Minibinder variants against Drosophila barrier-to-autointegration factor

The binder covers a largely nonpolar helical patch on barrier-to-autointegration factor from Drosophila melanogaster, together with neighboring loops and the end of the target's chain. It is a 93-residue minibinder that meets this surface with its first and third helices. All complexes here are computed models, and the binding outcomes are predictions drawn from them, not measurements.

Target sequence: MSGTSQKHRNFVAEPMGNKSVTELAGIGETLGGRLKDAGFDMAYTVLGQYLVLKKDEELFKDWMKEVCHASSKQASDCYNCLNDWCEEFL

Starting binder: SAREEAFEQRIVQLILALAHYIKKAVEEGDEEADRLAKETAEEIIEVIDELLREFPDVSESLKMLFRAILSYLADFNPPKYREMIERIKRKLQ

Predicted structure:
């Protein structure tokens, strides 16, 4: 946890509401654009996919790599961000 | 469309508010949160009914999004909330 980014800490500090997918840790403009093109424009749409995959870390990371060409680090950062958010708010 | 998108955002916001109220009721014994959970569940049903009346061809991907969050809540909370959530899910079938 001490290695988390400011983006991660900001996202998990409050309910996600209607935040853009680009507010998730690990997702910048390039990955965000690809996710939006694939139909995942809101943070909650990525949360939905995470839950469909039953919070399985490897399946979620594989999906991220396939849908938006995320690196292993980017996919891991996004997974950890959603996992921490869910632990606090779901 | 913008109107359909507004329904989507509203329903997700209500489902996440429902999740928040259930969590407070369960973890803190918060009776106000339990009451708000019930009220929120009824509002979700009403807004889903409005969505389906206005957009009867709403996509399966949108329904799957709603069901994914709702199924998680049903699986990880006490039985009384499971019944409440299943009422909502039936509107999405």
């Amino acid at each position: 946890m001490s290695g988390t980014s400011q983006k991660h800490r900001n996202f998990v500090a409050e309910p996600m509401g209607n935040k853009s997918v680009t507010e998730l840790a690990g997702i910048g403009e390039t990955l965000g654009g690809r996710l939006k093109d694939a139909g995942f424009d809101m943070a909650y749409t990525v949360l939905g996919q995470y839950l469909v995959l039953k919070k399985d870390e490897e399946l979620f990371k594989d999906w991220m790599k396939e849908v938006c060409h995320a690196s292993s680090k980017q996919a891991s950062d996004c997974y950890n961000c959603l996992n921490d958010w869910c632990e606090e708010f779901l | 469309s913008a109107r359909e998108e507004a329904f989507e955002q509203r329903i997700v916001q209500l489902i996440l508010a429902l999740a928040h109220y259930i969590k407070k009721a369960v973890e803190e014994g918060d009776e106000e949160a339990d009451r708000l959970a019930k009220e929120t569940a009824e509002e979700i049903i009403e807004v889903i009914d409005e969505l389906l009346r206005e957009f009867p061809d709403v996509s399966e991907s949108l329904k799957m999004l709603f069901r994914a969050i709702l199924s998680y809540l049903a699986d990880f909370n006490p039985p009384k909330y499971r019944e409440m959530i299943e009422r909502i899910k039936r509107k999405l079938q």

At the start, binder helix 1 lies against target N18 and Y44 and reaches target E87 to F89, while helix 3 touches target Y44, T45, L51, K55 and L90. Every mutation is in the binder. Each variant is built on and compared with the reference, the best design so far, which is initially the starting binder.

The V12→F variant is predicted to bind far less avidly than the reference. In helix 1, valine rests on target Y44, and phenylalanine extends to target M16 and L47 as well. Binder Q13 loses its hydrogen bond to target N18, and helix 3 trades contact with target T45 for new contacts at G48, L51 and V52. The ring may shift how this binder sits, though the contacts do not clearly explain so large a drop. Valine stays.

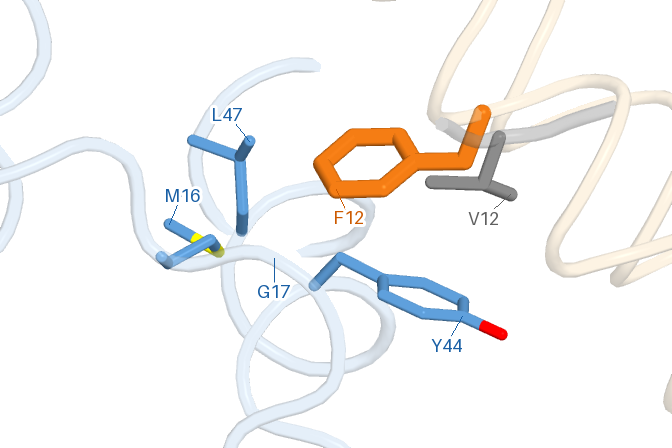
V12→F, with the old side chain in gray, the new one in orange, and target M16, G17, Y44 and L47 in blue. Here and below, any dashes link polar atoms that lie close in one sampled model; only those that persist from model to model count as bonds in the text.

The variant combining Q9→D, Q13→E, S61→M and F76→K is set against the reference, and its predicted binding is far superior. In helix 1, both glutamines give up target N18: D9 hydrogen-bonds to target Y44 instead, and E13 has no lasting partner. In helix 3, two previously idle positions engage, with M61 lying against target G39 and F40, and K76 touching target L90 and hydrogen-bonding to its backbone. Anchoring helix 3 at widely spaced points plausibly helps, but this variant cannot apportion the credit. All four mutations enter the reference.

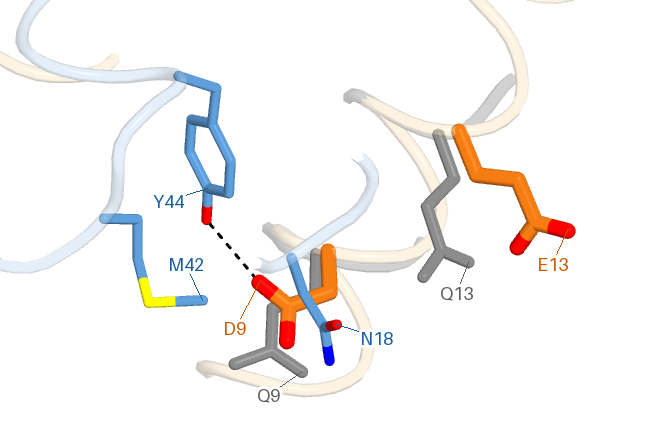
Q9→D and Q13→E beside target N18, M42 and Y44.

The computed effect of L65→N on binding is strongly negative. This helix 3 leucine sits against target T45, G48 and Q49, where the glycine leaves room for a side chain to approach the helix closely. Asparagine still touches G48 and forms hydrogen bonds to target Q49 and the T45 backbone. These probably fail to repay the cost of stripping water from an amide and losing nonpolar packing. Leucine is retained.

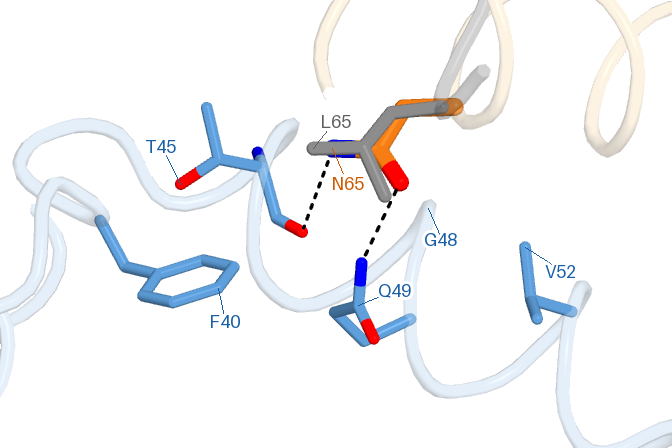
L65→N among target F40, T45, G48, Q49 and V52.

In the K76→L variant, modeled recognition of the target is far poorer than in the reference. Leucine cannot donate lysine's hydrogen bond to the backbone of target L90, and it finds no stable contact of its own. Binder M64, L65 and F66 also lose contact with target V52, Q49 and Y44, respectively, suggesting that lysine helps seat the whole of helix 3. K76 stays.

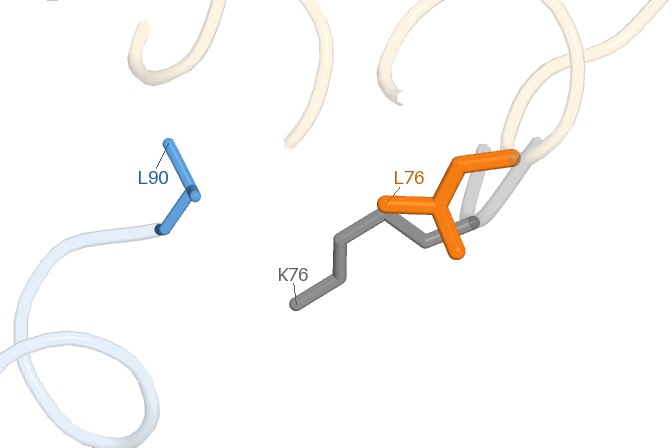
K76→L next to target L90.

The M61→F variant is predicted to be a slightly worse binder than the reference. Methionine covers target G39 and F40, whereas phenylalanine keeps only F40. A flexible chain may follow this loop a little better than a rigid ring does, and methionine is kept.

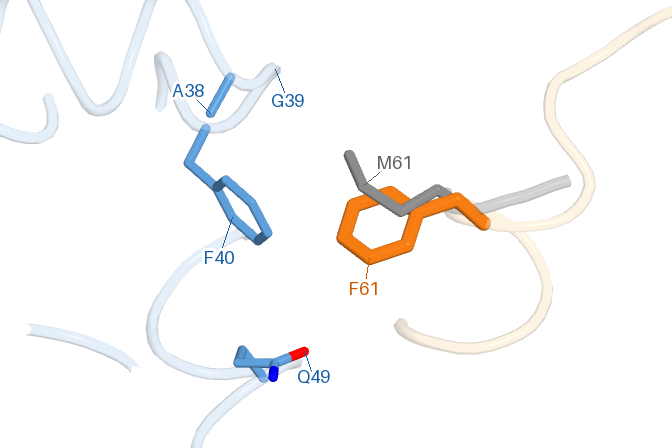
M61→F with target A38, G39, F40 and Q49.

The variant carrying K23→Y, M64→V, Y72→G and K76→I is expected to bind far less avidly than the reference. The model cannot place it reliably on the target, so only the old contacts can be read. Binder K23 grazes the target's C-terminal residues, M64 meets target V52, Y72 spans target L51, K55, C86 and L90, and K76 holds target L90. Removing the Y72 ring and the K76 amine is a plausible cause, although neither change is isolated here. The reference stands.

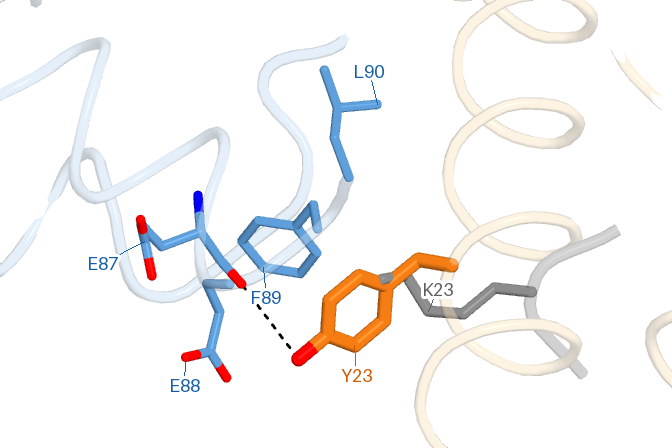
K23→Y near target E87, E88, F89 and L90.

When E8→L is compared with the reference, predicted binding is about the same. Either side chain only brushes target Y44 from helix 1, so leucine apparently has little surface to bury. The hydrogen bond from binder D9 to target Y44 disappears without evident cost. The mutation is not carried forward.

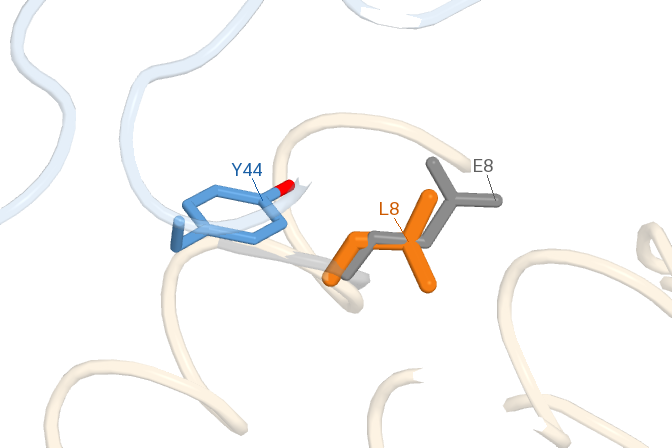
E8→L beside target Y44.

The effect of I69→V on predicted binding is negative. Isoleucine in helix 3 reaches target G48 and L51, while valine, one carbon smaller, reaches only L51. Binder D9 also loses its bond to target Y44, but the previous variant tolerates that, so looser packing over the glycine is the likelier cause. Isoleucine remains.

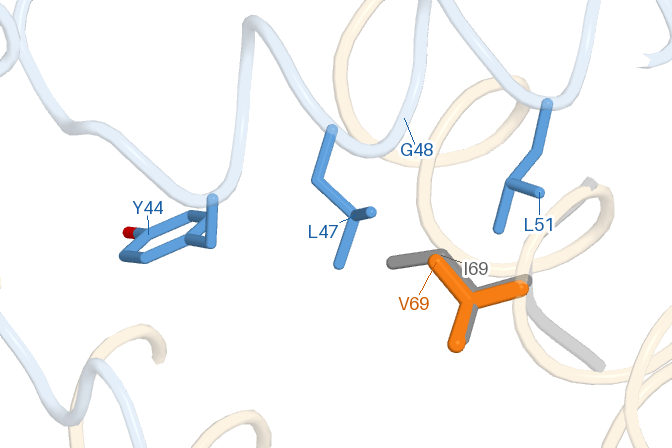
I69→V with target Y44, L47, G48 and L51.

With V12→F, L16→Y, Y72→V and L73→M together, computed recognition of the target is far poorer than in the reference. No dependable bound arrangement emerges. In the reference, binder V12 and L16 rest on target Y44 and W85, respectively, L73 skims target L90, and Y72 adds a hydrogen bond to target K55 to its broad packing. Added bulk on helix 1 and the loss of a ring on helix 3 could both contribute. None of the mutations is kept.

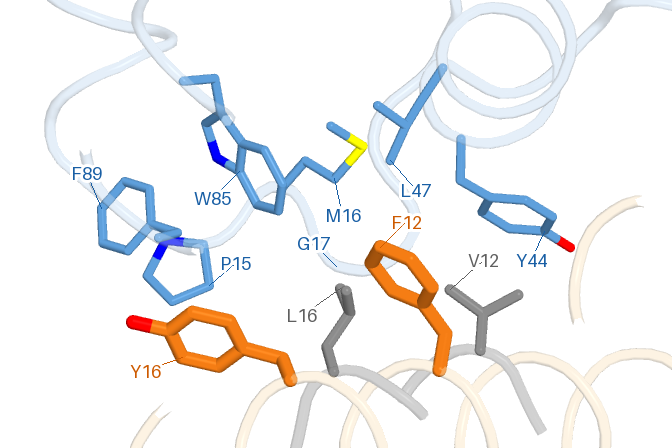
V12→F and L16→Y among target P15, M16, G17, Y44, L47, W85 and F89.

The V12→I variant is modeled as about as good a binder as the reference. Isoleucine leans on target Y44 just as valine does and gains no new partner. The two branched, nonpolar side chains seem interchangeable here, and valine stays.

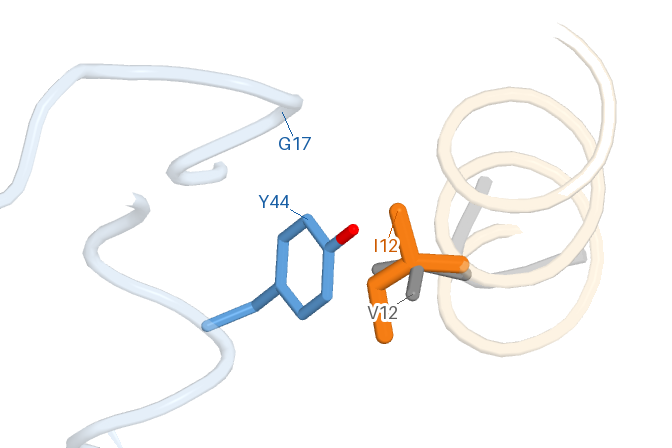
V12→I beside target G17 and Y44.

The L16→E variant is predicted to bind more avidly than the reference. Leucine in helix 1 touches only target W85. Glutamate keeps that contact, adds target P15, and hydrogen-bonds to the backbone of target M16 and G17. Backbone NH groups in a loop are natural partners for a carboxylate, which probably explains the gain. Further along the helix, binder A19 now meets target L90 and K23 bonds to the backbone of target E88. This variant becomes the reference.

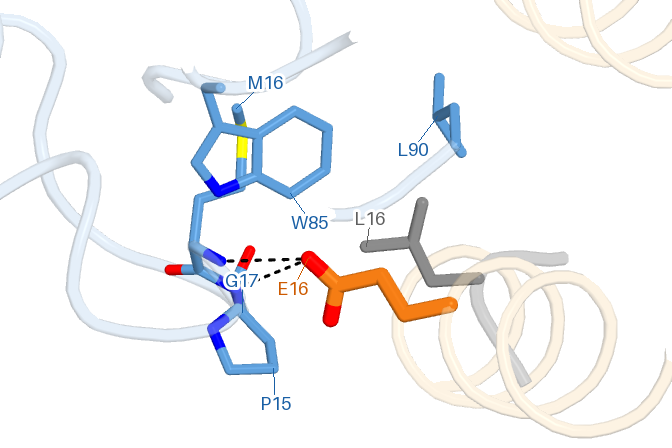
L16→E with target P15, M16, G17, W85 and L90.

Set against the new reference, the K76→M variant shows inferior predicted binding. Methionine resembles lysine in being long and flexible but lacks the amine, and both the packing and the backbone hydrogen bond at target L90 vanish. Together with the leucine result, this suggests that the position depends on lysine's charged, hydrogen-donating tip. Lysine is retained.

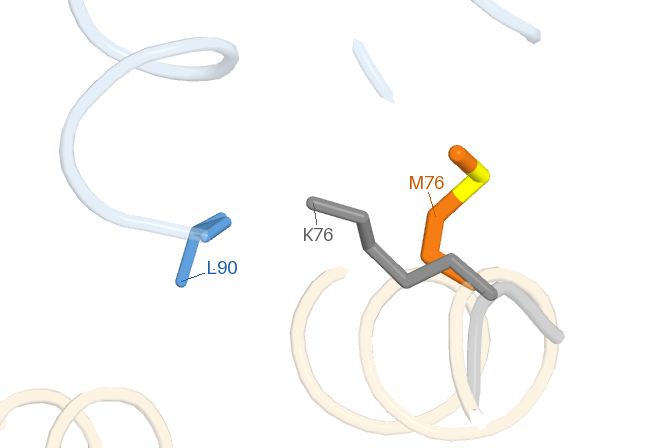
K76→M next to target L90.

The computed effect of E8→L, now in the presence of binder E16, is neutral. Leucine again makes only glancing contact with target Y44, while binder D9 switches its hydrogen bond from target Y44 to N18. Position 8 appears peripheral in both backgrounds, and the reference is unchanged.

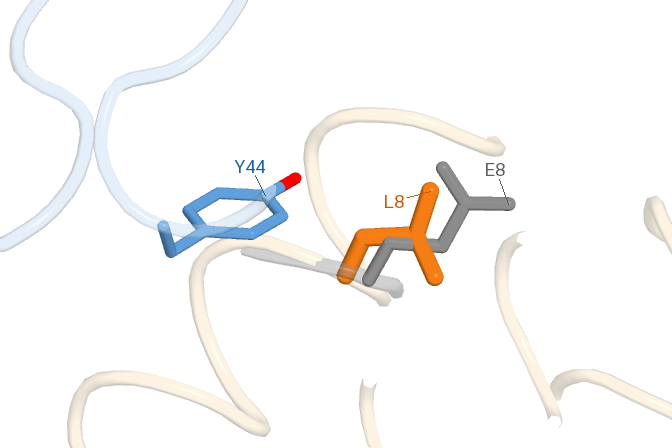
E8→L with target Y44.

In the variant with D9→I, V12→Y, K23→H and A68→K, predicted recognition is poorer than in the reference. Binder I9 gives up the hydrogen bond to target Y44 and lies against target N18 and M42, while Y12 spreads from target Y44 to M16 and G17. Binder H23 loses the backbone bond to target E88, and K68 in helix 3 keeps target V52 but loses L51. A charge beside that nonpolar patch may be costly, but the four effects cannot be separated. The variant is set aside.

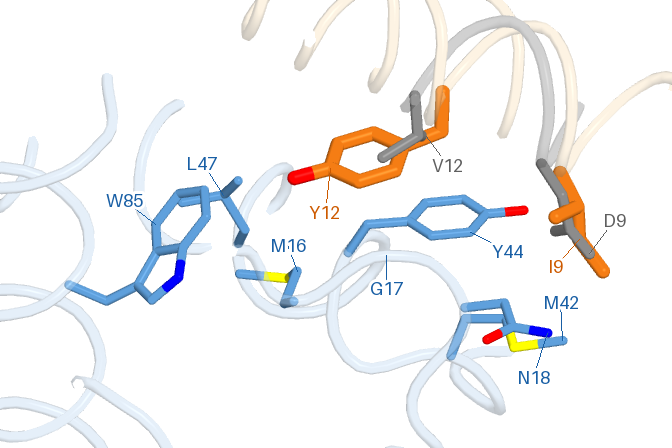
V12→Y and D9→I among target M16, G17, N18, M42, Y44, L47 and W85.

The E16→M variant is expected to be a worse binder than the reference. Like the earlier leucine, the binder's methionine touches only target W85, losing target P15 and the backbone bonds to target M16 and G17. Binder A19 and K23 also let go of target L90 and E88. Nonpolar packing alone seems a poor substitute for the carboxylate, so glutamate stays.

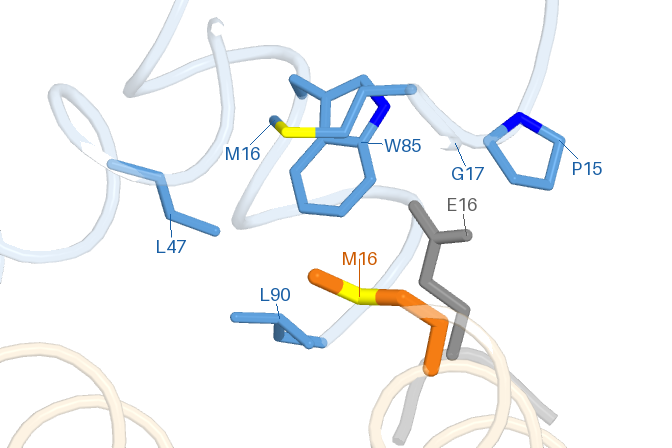
E16→M with target P15, M16, G17, L47, W85 and L90.

The E16→H variant is predicted to bind far less avidly than the reference. Histidine preserves contact with target P15 and W85 but makes no hydrogen bond to the loop backbone, which again points to those bonds as glutamate's main contribution. The contacts do not show why the penalty is larger than with methionine. Glutamate is kept.

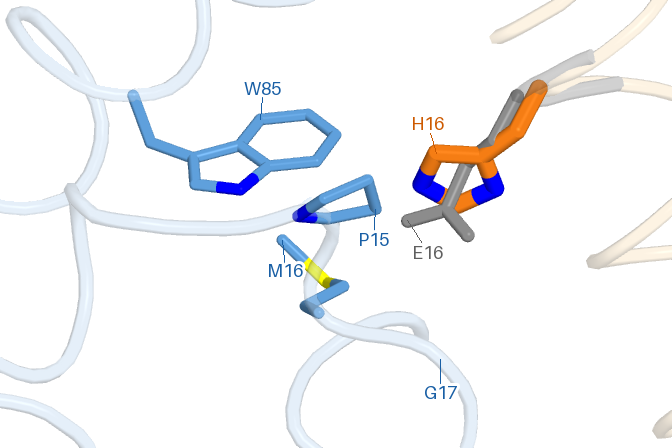
E16→H beside target P15, M16, G17 and W85.

The K23→R variant is compared with the reference, and its computed binding is essentially indistinguishable. From helix 1, arginine bonds to the backbone of target E87 as well as E88, while binder M61 loses target G39. The added bond may be worth little at the rim of the interface, where water competes for it. Lysine remains.

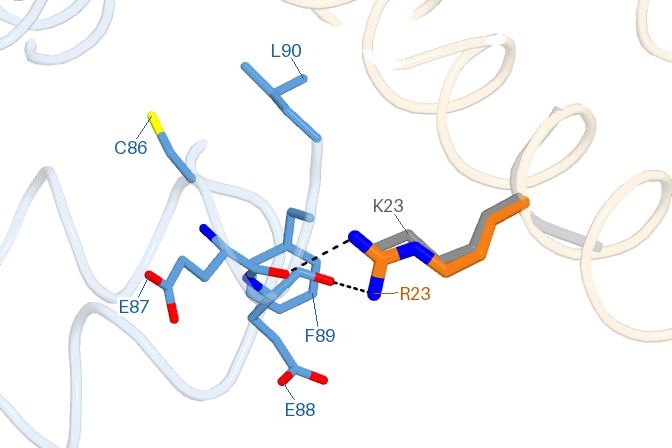
K23→R near target C86, E87, E88, F89 and L90.

The predicted effect of V12→F on the current reference is slightly positive. Where valine touches only target Y44, phenylalanine fits against target M16, G17, Y44 and L47, although binder K23 loses its bond to target E88. The same mutation fares far worse in the starting binder, so its value depends on the surrounding sequence. Binder E16 may hold the target loop in a position that accommodates the ring, but the backgrounds also differ at positions 9, 13, 61 and 76. The mutation is carried forward.

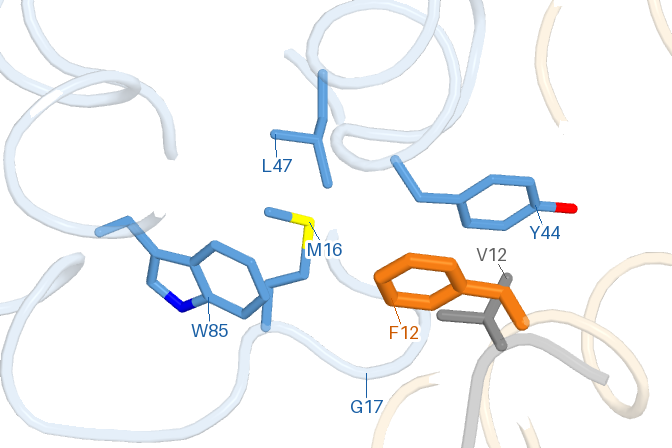
V12→F among target M16, G17, Y44, L47 and W85.

The best design overall carries Q9→D, V12→F, Q13→E, L16→E, S61→M and F76→K. Its interface is modeled with confidence, and it is predicted to bind far better than the start.

Final binder: SAREEAFEDRIFELIEALAHYIKKAVEEGDEEADRLAKETAEEIIEVIDELLREFPDVSEMLKMLFRAILSYLADKNPPKYREMIERIKRKLQ

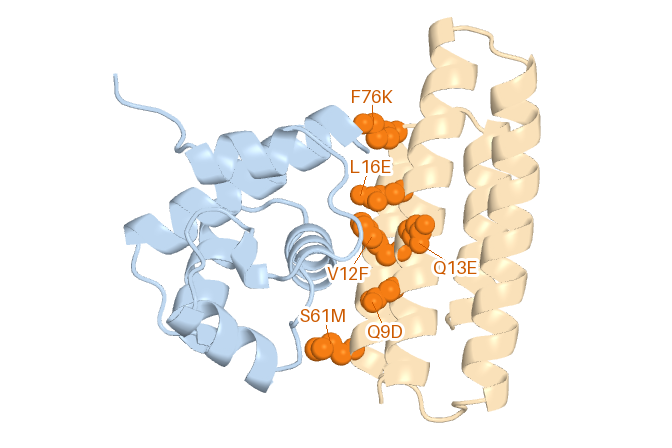
The whole final complex, with the target in pale blue, the binder in pale orange, and side chains that differ from the start as orange spheres.

For this target, the predictions favor a nonpolar center flanked by side chains that hydrogen-bond to the target's backbone. On binder helix 3, that means leucine at 65 and isoleucine at 69 over the surface around target G48, a mild preference for methionine over phenylalanine at 61, and lysine at 76 to hold target L90. Binder Y72 packs broadly and bonds to target K55, and is probably worth keeping, though it is changed only alongside other mutations. On helix 1, the predictions favor glutamate at 16 for the backbone of target M16 and G17, and a nonpolar residue at 12 against target Y44. Valine and isoleucine serve alike there, while phenylalanine ranges from very harmful to slightly helpful with the background.

Binder positions 8 and 23 tolerate the single mutations tried, without benefit. The models disfavor a polar amide at 65, a shorter side chain at 69, nonpolar replacements at 76, and the loss of the carboxylate at 16.